Replacing side chains on a nanobody against YaaA

The starting design is a nanobody modelled against YaaA, a bacterial S4 domain-containing protein.

Target sequence: MAQRVKIETEYIQLQQFLKLINLVSSGGEAKEIIQQGIIKVNGEVEIRRGRKLYSNDSIIIEDVDEFIII

Starting nanobody: QVQLVESGGGLVQPGGSLRLSCAASGFTFSDYWMNWYRQVPGQGLEWVTSIFPRGTAIYADSVKGRFTVSRDNPKSTVSLQMNSLKPEDTGVYYCMAADFRDGPIDHWGQGTQVTVSS

A model of the two together, with the target as the first chain:
């Protein structure tokens, strides 16, 4: 089942989300990992580290988990 | 009681190969994504590669095609095969284990030195 991830703002960027879930430690690392094509946002592969994630957005990371923003 | 112990570092000439190993204990290894980072002299900590629970591996552009990460879940080990080594690969290589369910806590090894020099 999807892991619920609460945000305190209107949105967070995908790179900030990856730091929040402890997948990356820096923005440079986030860029490289995101560009690998293993992350889907709302069913579509996302390669932009600045992608805005809003409440109810779904993030699937291959071989990791599914997350939903709340 | 969580431990990650890296081994296999050493001195090698450019173009050579090394295989690093990371032995893990004290946690459910098969649930964790495993990572290699390196500390390059005069630079910050650099992500090298990650391997996820079911074997999906991703690599930094600087090592793609030259490095291969693998994991043996029954033995709780991660390996990093480093081929075509360059002086720029010199650094202390750290094994790191992470999982979202474990909160913000990362588990780090002590590091193993890799020196690529003629």
């Amino acid at each position: 089942m999807a892991q619920r991830v609460k945000i305190e703002t209107e949105y967070i960027q995908l790179q900030q989300f990856l730091k929040l879930i402890n997948l990356v430690s820096s923005g440079g690392e986030a860029k490289e990992i995101i560009q690998q094509g293993i992350i889907k946002v709302n069913g579509e592969v996302e390669i932009r580290r600045g992608r805005k994630l809003y409440s109810n957005d779904s993030i699937i990371i291959e071989d990791v988990d599914e997350f939903i923003i709340i | 009681q969580v431990q990650l112990v890296e081994s296999g570092g050493g001195l090698v000439q450019p173009g050579g190969s090394l295989r690093l190993s990371c032995a893990a204990s004290g946690f459910t290894f098969s649930d964790y994504w495993m990572n290699w980072y390196r500390q390059v002299p005069g630079q910050g900590l650099e992500w090298v590669t990650s391997i996820f629970p079911r074997g999906t591996a991703i690599y930094a552009d600087s090592v793609k095609g030259r490095f291969t990460v693998s994991r043996d879940n029954p033995k709780s080990t991660v390996s990093l095969q480093m081929n075509s080594l360059k002086p720029e690969d010199t650094g202390v290589y750290y094994c790191m284990a992470a999982d979202f369910r474990d909160g913000p806590i990362d588990h780090w090894g002590q590091g193993t030195q890799v020196t690529v020099s003629s």

Residues are numbered sequentially along each chain, without an antibody numbering scheme. The nanobody's CDR2 wraps around the target's Asp63, while Trp33 of CDR1 and Phe52 of CDR2 rest on the target's Leu23 and Val64. Framework residues Tyr37 and Trp47 lie against the target helix bearing Glu29, and CDR3 reaches the target's Ile21 and Asn22. All structures and changes in binding described here are computed, not measured.

The first mutant carries F52R. The binder's Phe52 lies against the target's Leu23, Ile38, Asp63 and Val64. In this variant, predicted recognition of the target is far poorer than in the starting design, and no reliable pose emerges. Arginine might seem a good partner for Asp63, but the site is mostly hydrophobic and probably suits a ring better than a flexible, charged chain.

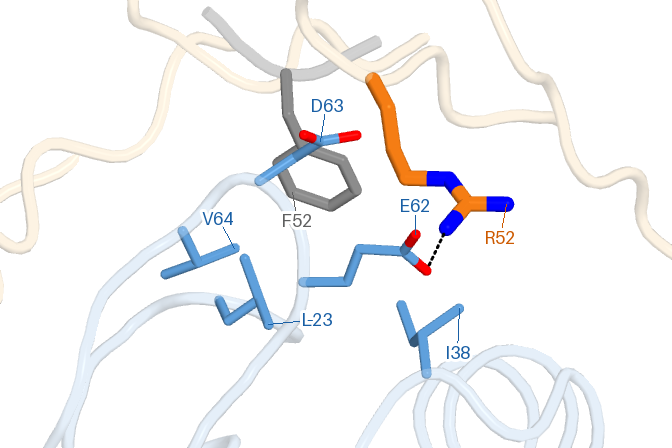
F52R beside the target's Leu23, Ile38, Asp63 and Val64, with the old side chain gray, the new one orange and target residues blue. Each close-up shows one of several predicted models, with close polar atoms joined by dashes; the description keeps to bonds found in a majority of the models.

The next mutant pairs R54K with A98L. The binder's Arg54 packs against the target's Asp63, forming a salt bridge and a backbone hydrogen bond, while Ala98 in CDR3 grazes the target's Asn22. Once both are introduced, the modelled interaction weakens sharply. The complex is too uncertain to inspect, and this mutant alone cannot separate the two replacements.

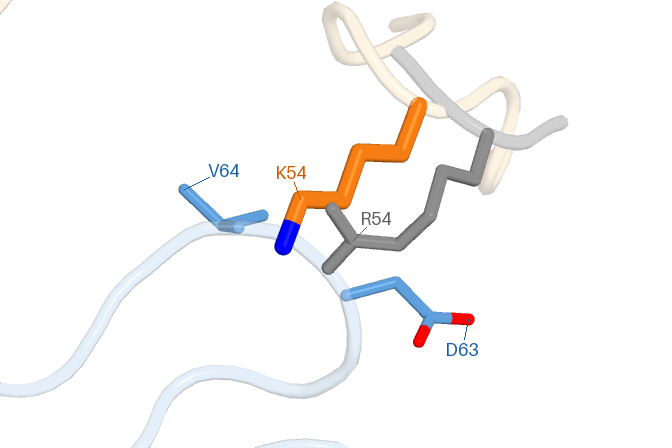
R54K beside the target's Asp63 and Val64.

Another mutant combines W33L, where the binder's tryptophan covers the target's Leu23 and Val64, with R54K at the Asp63 contact. Together they make predicted binding much weaker, with no dependable pose. Leucine offers far less surface than tryptophan, a plausible cost, although two things have changed at once.

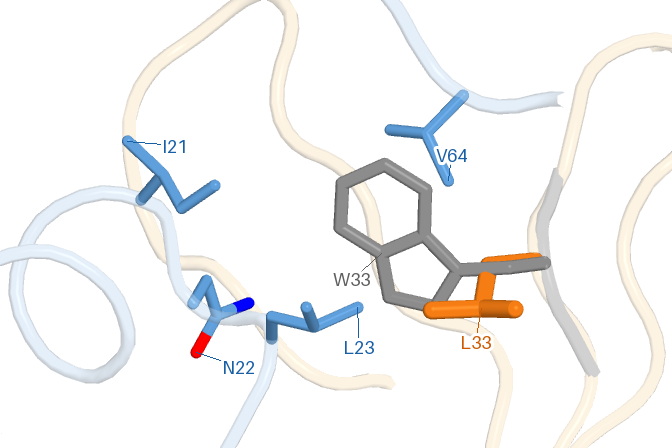
W33L overlaid on the earlier design's pose, near the target's Ile21, Asn22, Leu23 and Val64.

I58N and P104T come next. The binder's Ile58 nestles among the target's Ile33, Gln36 and Ile38, and Pro104 only brushes the target's Asn22. Computed binding deteriorates badly against the starting design, and the nanobody has no clear placement. A polar amide may sit poorly between isoleucines, or losing proline may loosen CDR3.

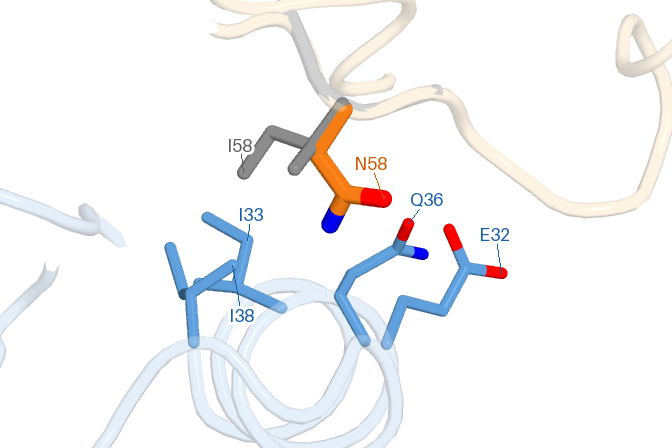
I58N overlaid on the earlier design's pose, near the target's Ile33, Gln36 and Ile38.

F52I changes the binder's phenylalanine beside the target's Leu23, Ile38, Asp63 and Val64. In this variant, predicted recognition is far poorer than in the starting design, and the pose is unresolved. Hydrophobicity alone seems insufficient here, perhaps because a short, branched side chain cannot span the patch as a flat ring does.

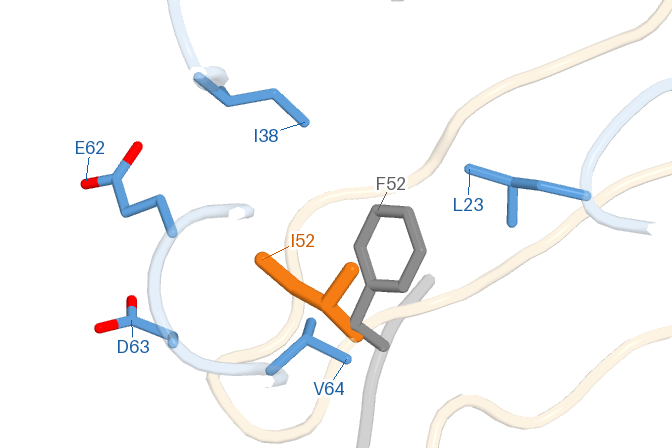
F52I beside the target's Leu23, Ile38, Asp63 and Val64.

I58H alters the binder's contact with the target's Ile33, Gln36 and Ile38, this time on its own. Once it is introduced, the modelled interaction weakens greatly, leaving no trustworthy pose. Histidine's polar ring is probably the wrong shape for a niche that holds a compact, branched side chain.

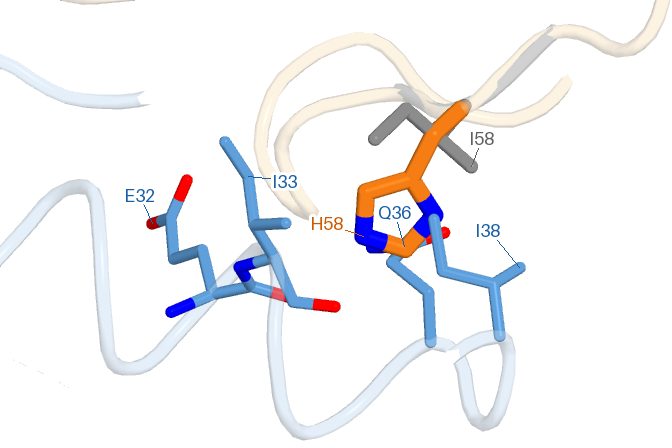
I58H overlaid on the earlier design's pose, near the target's Ile33, Gln36 and Ile38.

The following mutant joins W33I to Y59F. The binder's Trp33 rests on the target's Leu23 and Val64, and Tyr59 hydrogen-bonds through its backbone to the target's Gln36. The pair makes predicted binding much weaker, without a credible pose. Phenylalanine could still make a backbone bond, so suspicion falls on losing tryptophan, though this mutant does not prove it.

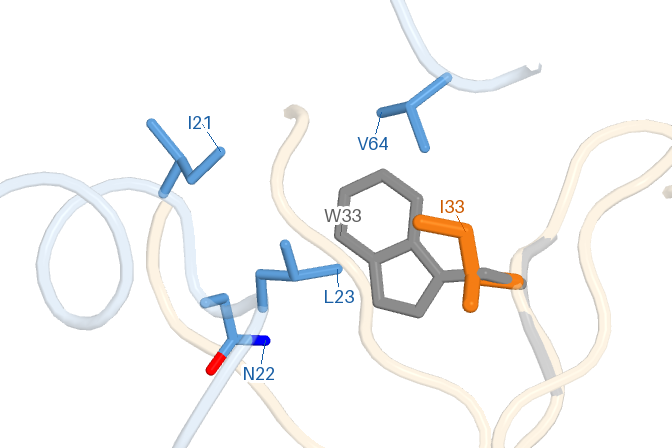
W33I overlaid on the earlier design's pose, near the target's Ile21, Asn22, Leu23 and Val64.

F52Y adds a hydroxyl to the binder's ring beside the target's Leu23, Ile38, Asp63 and Val64. Computed binding improves over the starting design, and this mutant becomes the best design so far. Tyr52 keeps those contacts except Ile38, and the binder's Asp61 gains a backbone hydrogen bond with the target's Glu32. Retaining the ring likely preserves the packing. The hydroxyl shows no hydrogen bond to the target, so the gain may reflect a small shift in how the nanobody sits.

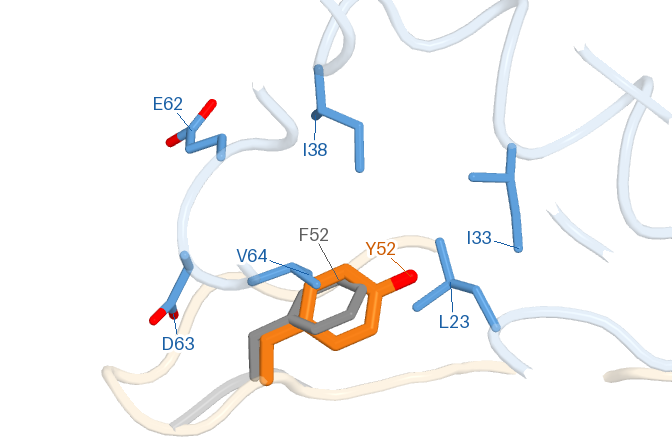
F52Y beside the target's Leu23, Ile38, Asp63 and Val64.

With Tyr52 carried forward, F100L changes a CDR3 phenylalanine that lies against the target's Gln3, Ile21 and Phe67. In this variant, predicted recognition is far poorer than in the best design so far. No reliable pose is available, but leucine plausibly covers too little of this patch.

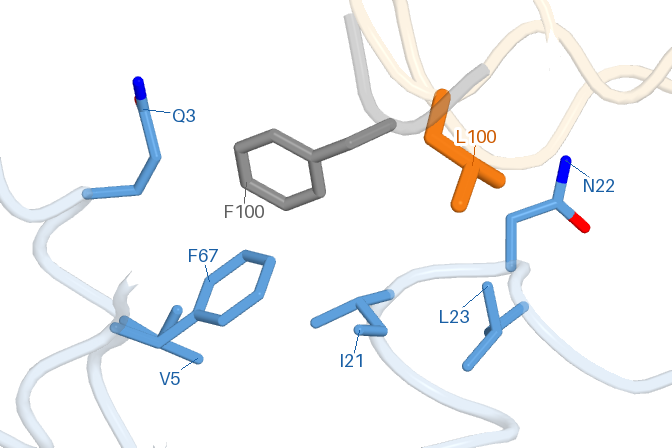
F100L overlaid on the earlier design's pose, near the target's Gln3, Ile21 and Phe67.

F100M puts methionine in place of the same binder ring, next to the target's Gln3, Ile21 and Phe67. Once it is introduced, the modelled interaction weakens sharply and the placement becomes uncertain. Methionine has reach, but its flexible chain probably cannot stand in for a rigid, flat face.

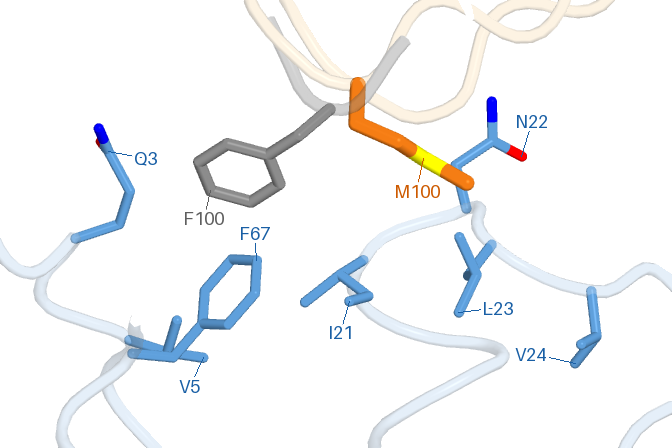
F100M overlaid on the earlier design's pose, near the target's Gln3, Ile21 and Phe67.

W33I now appears alone. In the best design so far, the binder's Trp33 touches the target's Asn22, Leu23 and Val64. The replacement makes predicted binding much weaker. Ile33 in the binder merely skims the target's Leu23, and the binder's Tyr37, Trp47 and Thr56 lose packing with the target's Glu29, Ile33 and Glu62, respectively. The binder's Lys64 gains a salt bridge to the target's Glu32, and Phe100 reaches the target's Val64, but these do not compensate. Tryptophan's bulk appears to seat the wider interface.

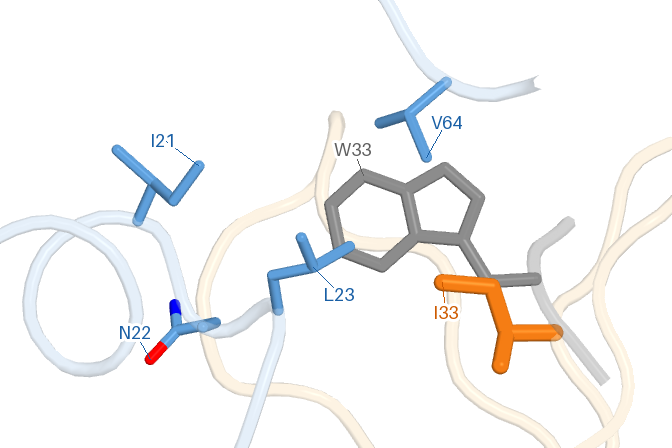
W33I beside the target's Ile21, Asn22, Leu23 and Val64.

F100V replaces the binder's ring at the target's Gln3, Ile21 and Phe67. Computed binding deteriorates greatly against the best design so far, and no convincing pose is found. Valine is likely too short to bridge these residues.

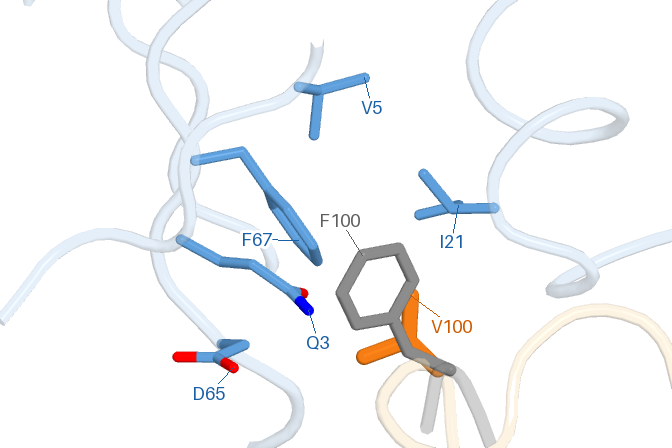
F100V beside the target's Gln3, Ile21 and Phe67.

F100Y also changes the binder's contact with the target's Gln3, Ile21 and Phe67. In this variant, predicted recognition is about equal to that of the best design so far, which keeps Phe100. Tyr100 retains all these contacts and also packs against and hydrogen-bonds to the target's Asp65. The ring seems to be what matters, and an exposed hydrogen bond may add little because water competes for both partners.

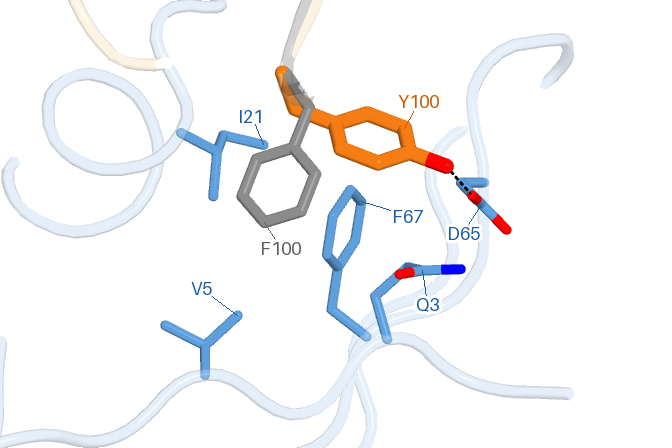
F100Y beside the target's Gln3, Ile21, Asp65 and Phe67.

W33L is next tried singly, where the binder's tryptophan meets the target's Asn22, Leu23 and Val64. Once it is introduced, the modelled interaction weakens greatly, with no dependable pose. Like isoleucine, leucine seems too small here, and it could account for the earlier result with W33L and R54K together.

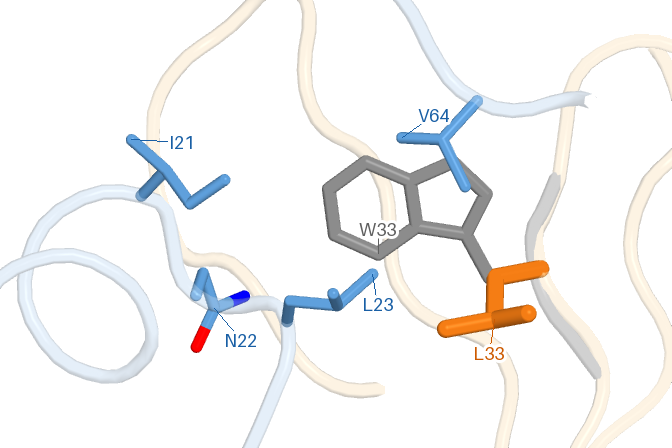
W33L overlaid on the earlier design's pose, near the target's Ile21, Asn22, Leu23 and Val64.

Another mutant carries R54I and D99H. The binder's Arg54 now holds the target's Asp63 through packing and a backbone hydrogen bond, without the initial salt bridge, and Asp99 lightly touches the target's Asn22. The pair makes predicted binding much weaker and leaves the pose in doubt. Isoleucine may suit the acidic surroundings poorly, or histidine may disturb CDR3, and neither is tested alone.

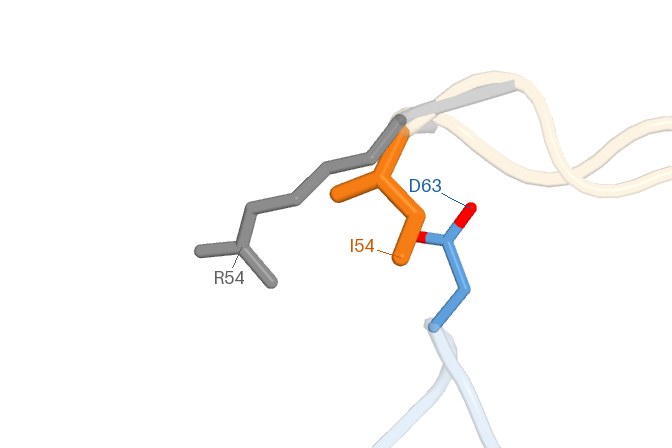
R54I overlaid on the earlier design's pose, near the target's Asp63.

R54K is then combined with I58T, changing the binder's arginine at the target's Asp63 and its isoleucine among the target's Ile33, Gln36 and Ile38. Computed binding improves over the best design so far, and both replacements are carried forward. Lys54 and Thr58 keep their predecessors' contacts, while the binder's Tyr52 gains packing against the target's Ile38. Lysine preserves the positive charge, and threonine, unlike asparagine or histidine, branches close to the backbone as isoleucine does. Neither can claim the gain alone, but lysine is evidently tolerated in this setting.

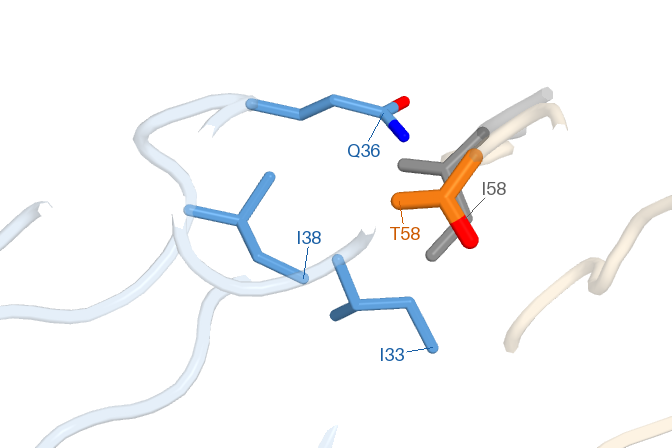
I58T beside the target's Ile33, Gln36 and Ile38.

D106S changes a CDR3 aspartate that hydrogen-bonds to the target's Asn22. In this variant, predicted recognition is improved over the best design so far, and the replacement is kept. Ser106 maintains the bond, while the binder's Pro104 now packs against Asn22 and Ile105 forms a backbone hydrogen bond with it. A smaller, neutral side chain probably lets the loop settle closer.

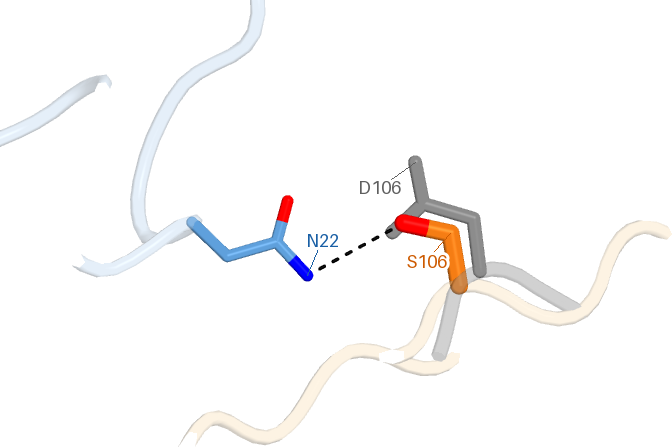
D106S beside the target's Asn22.

A98L is tested by itself, at the binder's alanine that grazes the target's Asn22. Once it is introduced, the modelled interaction weakens sharply, and no reliable pose remains. Light contact need not mean spare room, and leucine may crowd the base of CDR3. This could also explain the earlier result for R54K with A98L.

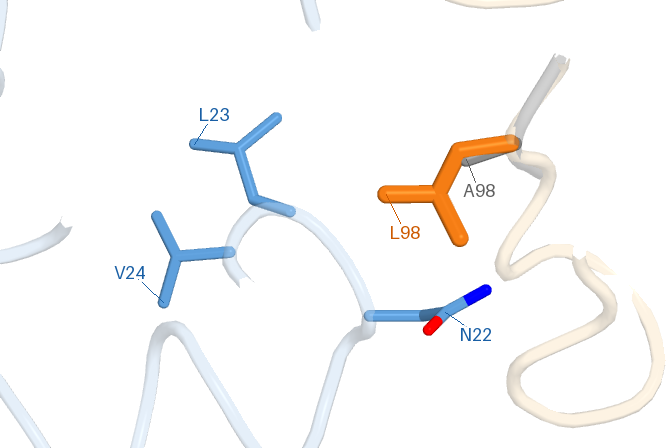
A98L overlaid on the earlier design's pose, near the target's Asn22, Leu23 and Val24.

The best design overall carries F52Y, R54K, I58T and D106S. Its interface is modelled with confidence, and it is predicted to bind far better than the starting nanobody.

Final nanobody: QVQLVESGGGLVQPGGSLRLSCAASGFTFSDYWMNWYRQVPGQGLEWVTSIYPKGTATYADSVKGRFTVSRDNPKSTVSLQMNSLKPEDTGVYYCMAADFRDGPISHWGQGTQVTVSS

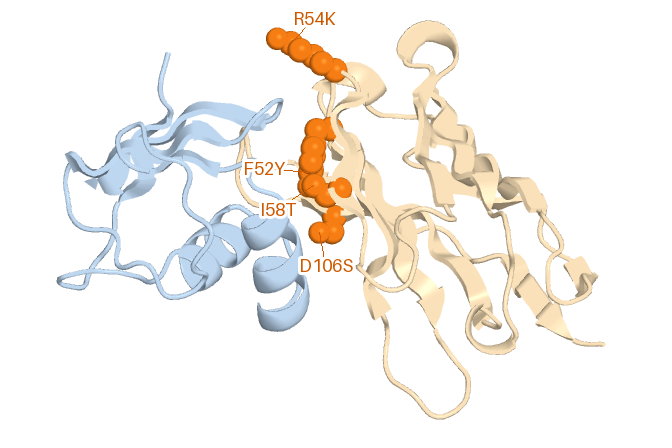
The whole final complex, with the target pale blue, the binder pale orange and side chains that differ from the start as orange spheres.

Against this target, the predictions favor aromatic rings at three binder positions: tryptophan at 33 over the target's Leu23 and Val64, tyrosine at 52 by its Ile38, Asp63 and Val64, and phenylalanine or tyrosine at 100 on its Ile21. They favor a CDR2 whose backbone grips the target's Asp63, with lysine or arginine at 54 and a compact, branched residue at 58. Around the target's Asn22, they favor a closely fitting CDR3, with alanine at 98 and serine at 106. The binder's Tyr37 and Trp47, never varied, complete the interface along the target's Glu29 helix. The changes to avoid, on these predictions, are nonaromatic side chains at 33, 52 or 100, histidine at 58 and added bulk at 98.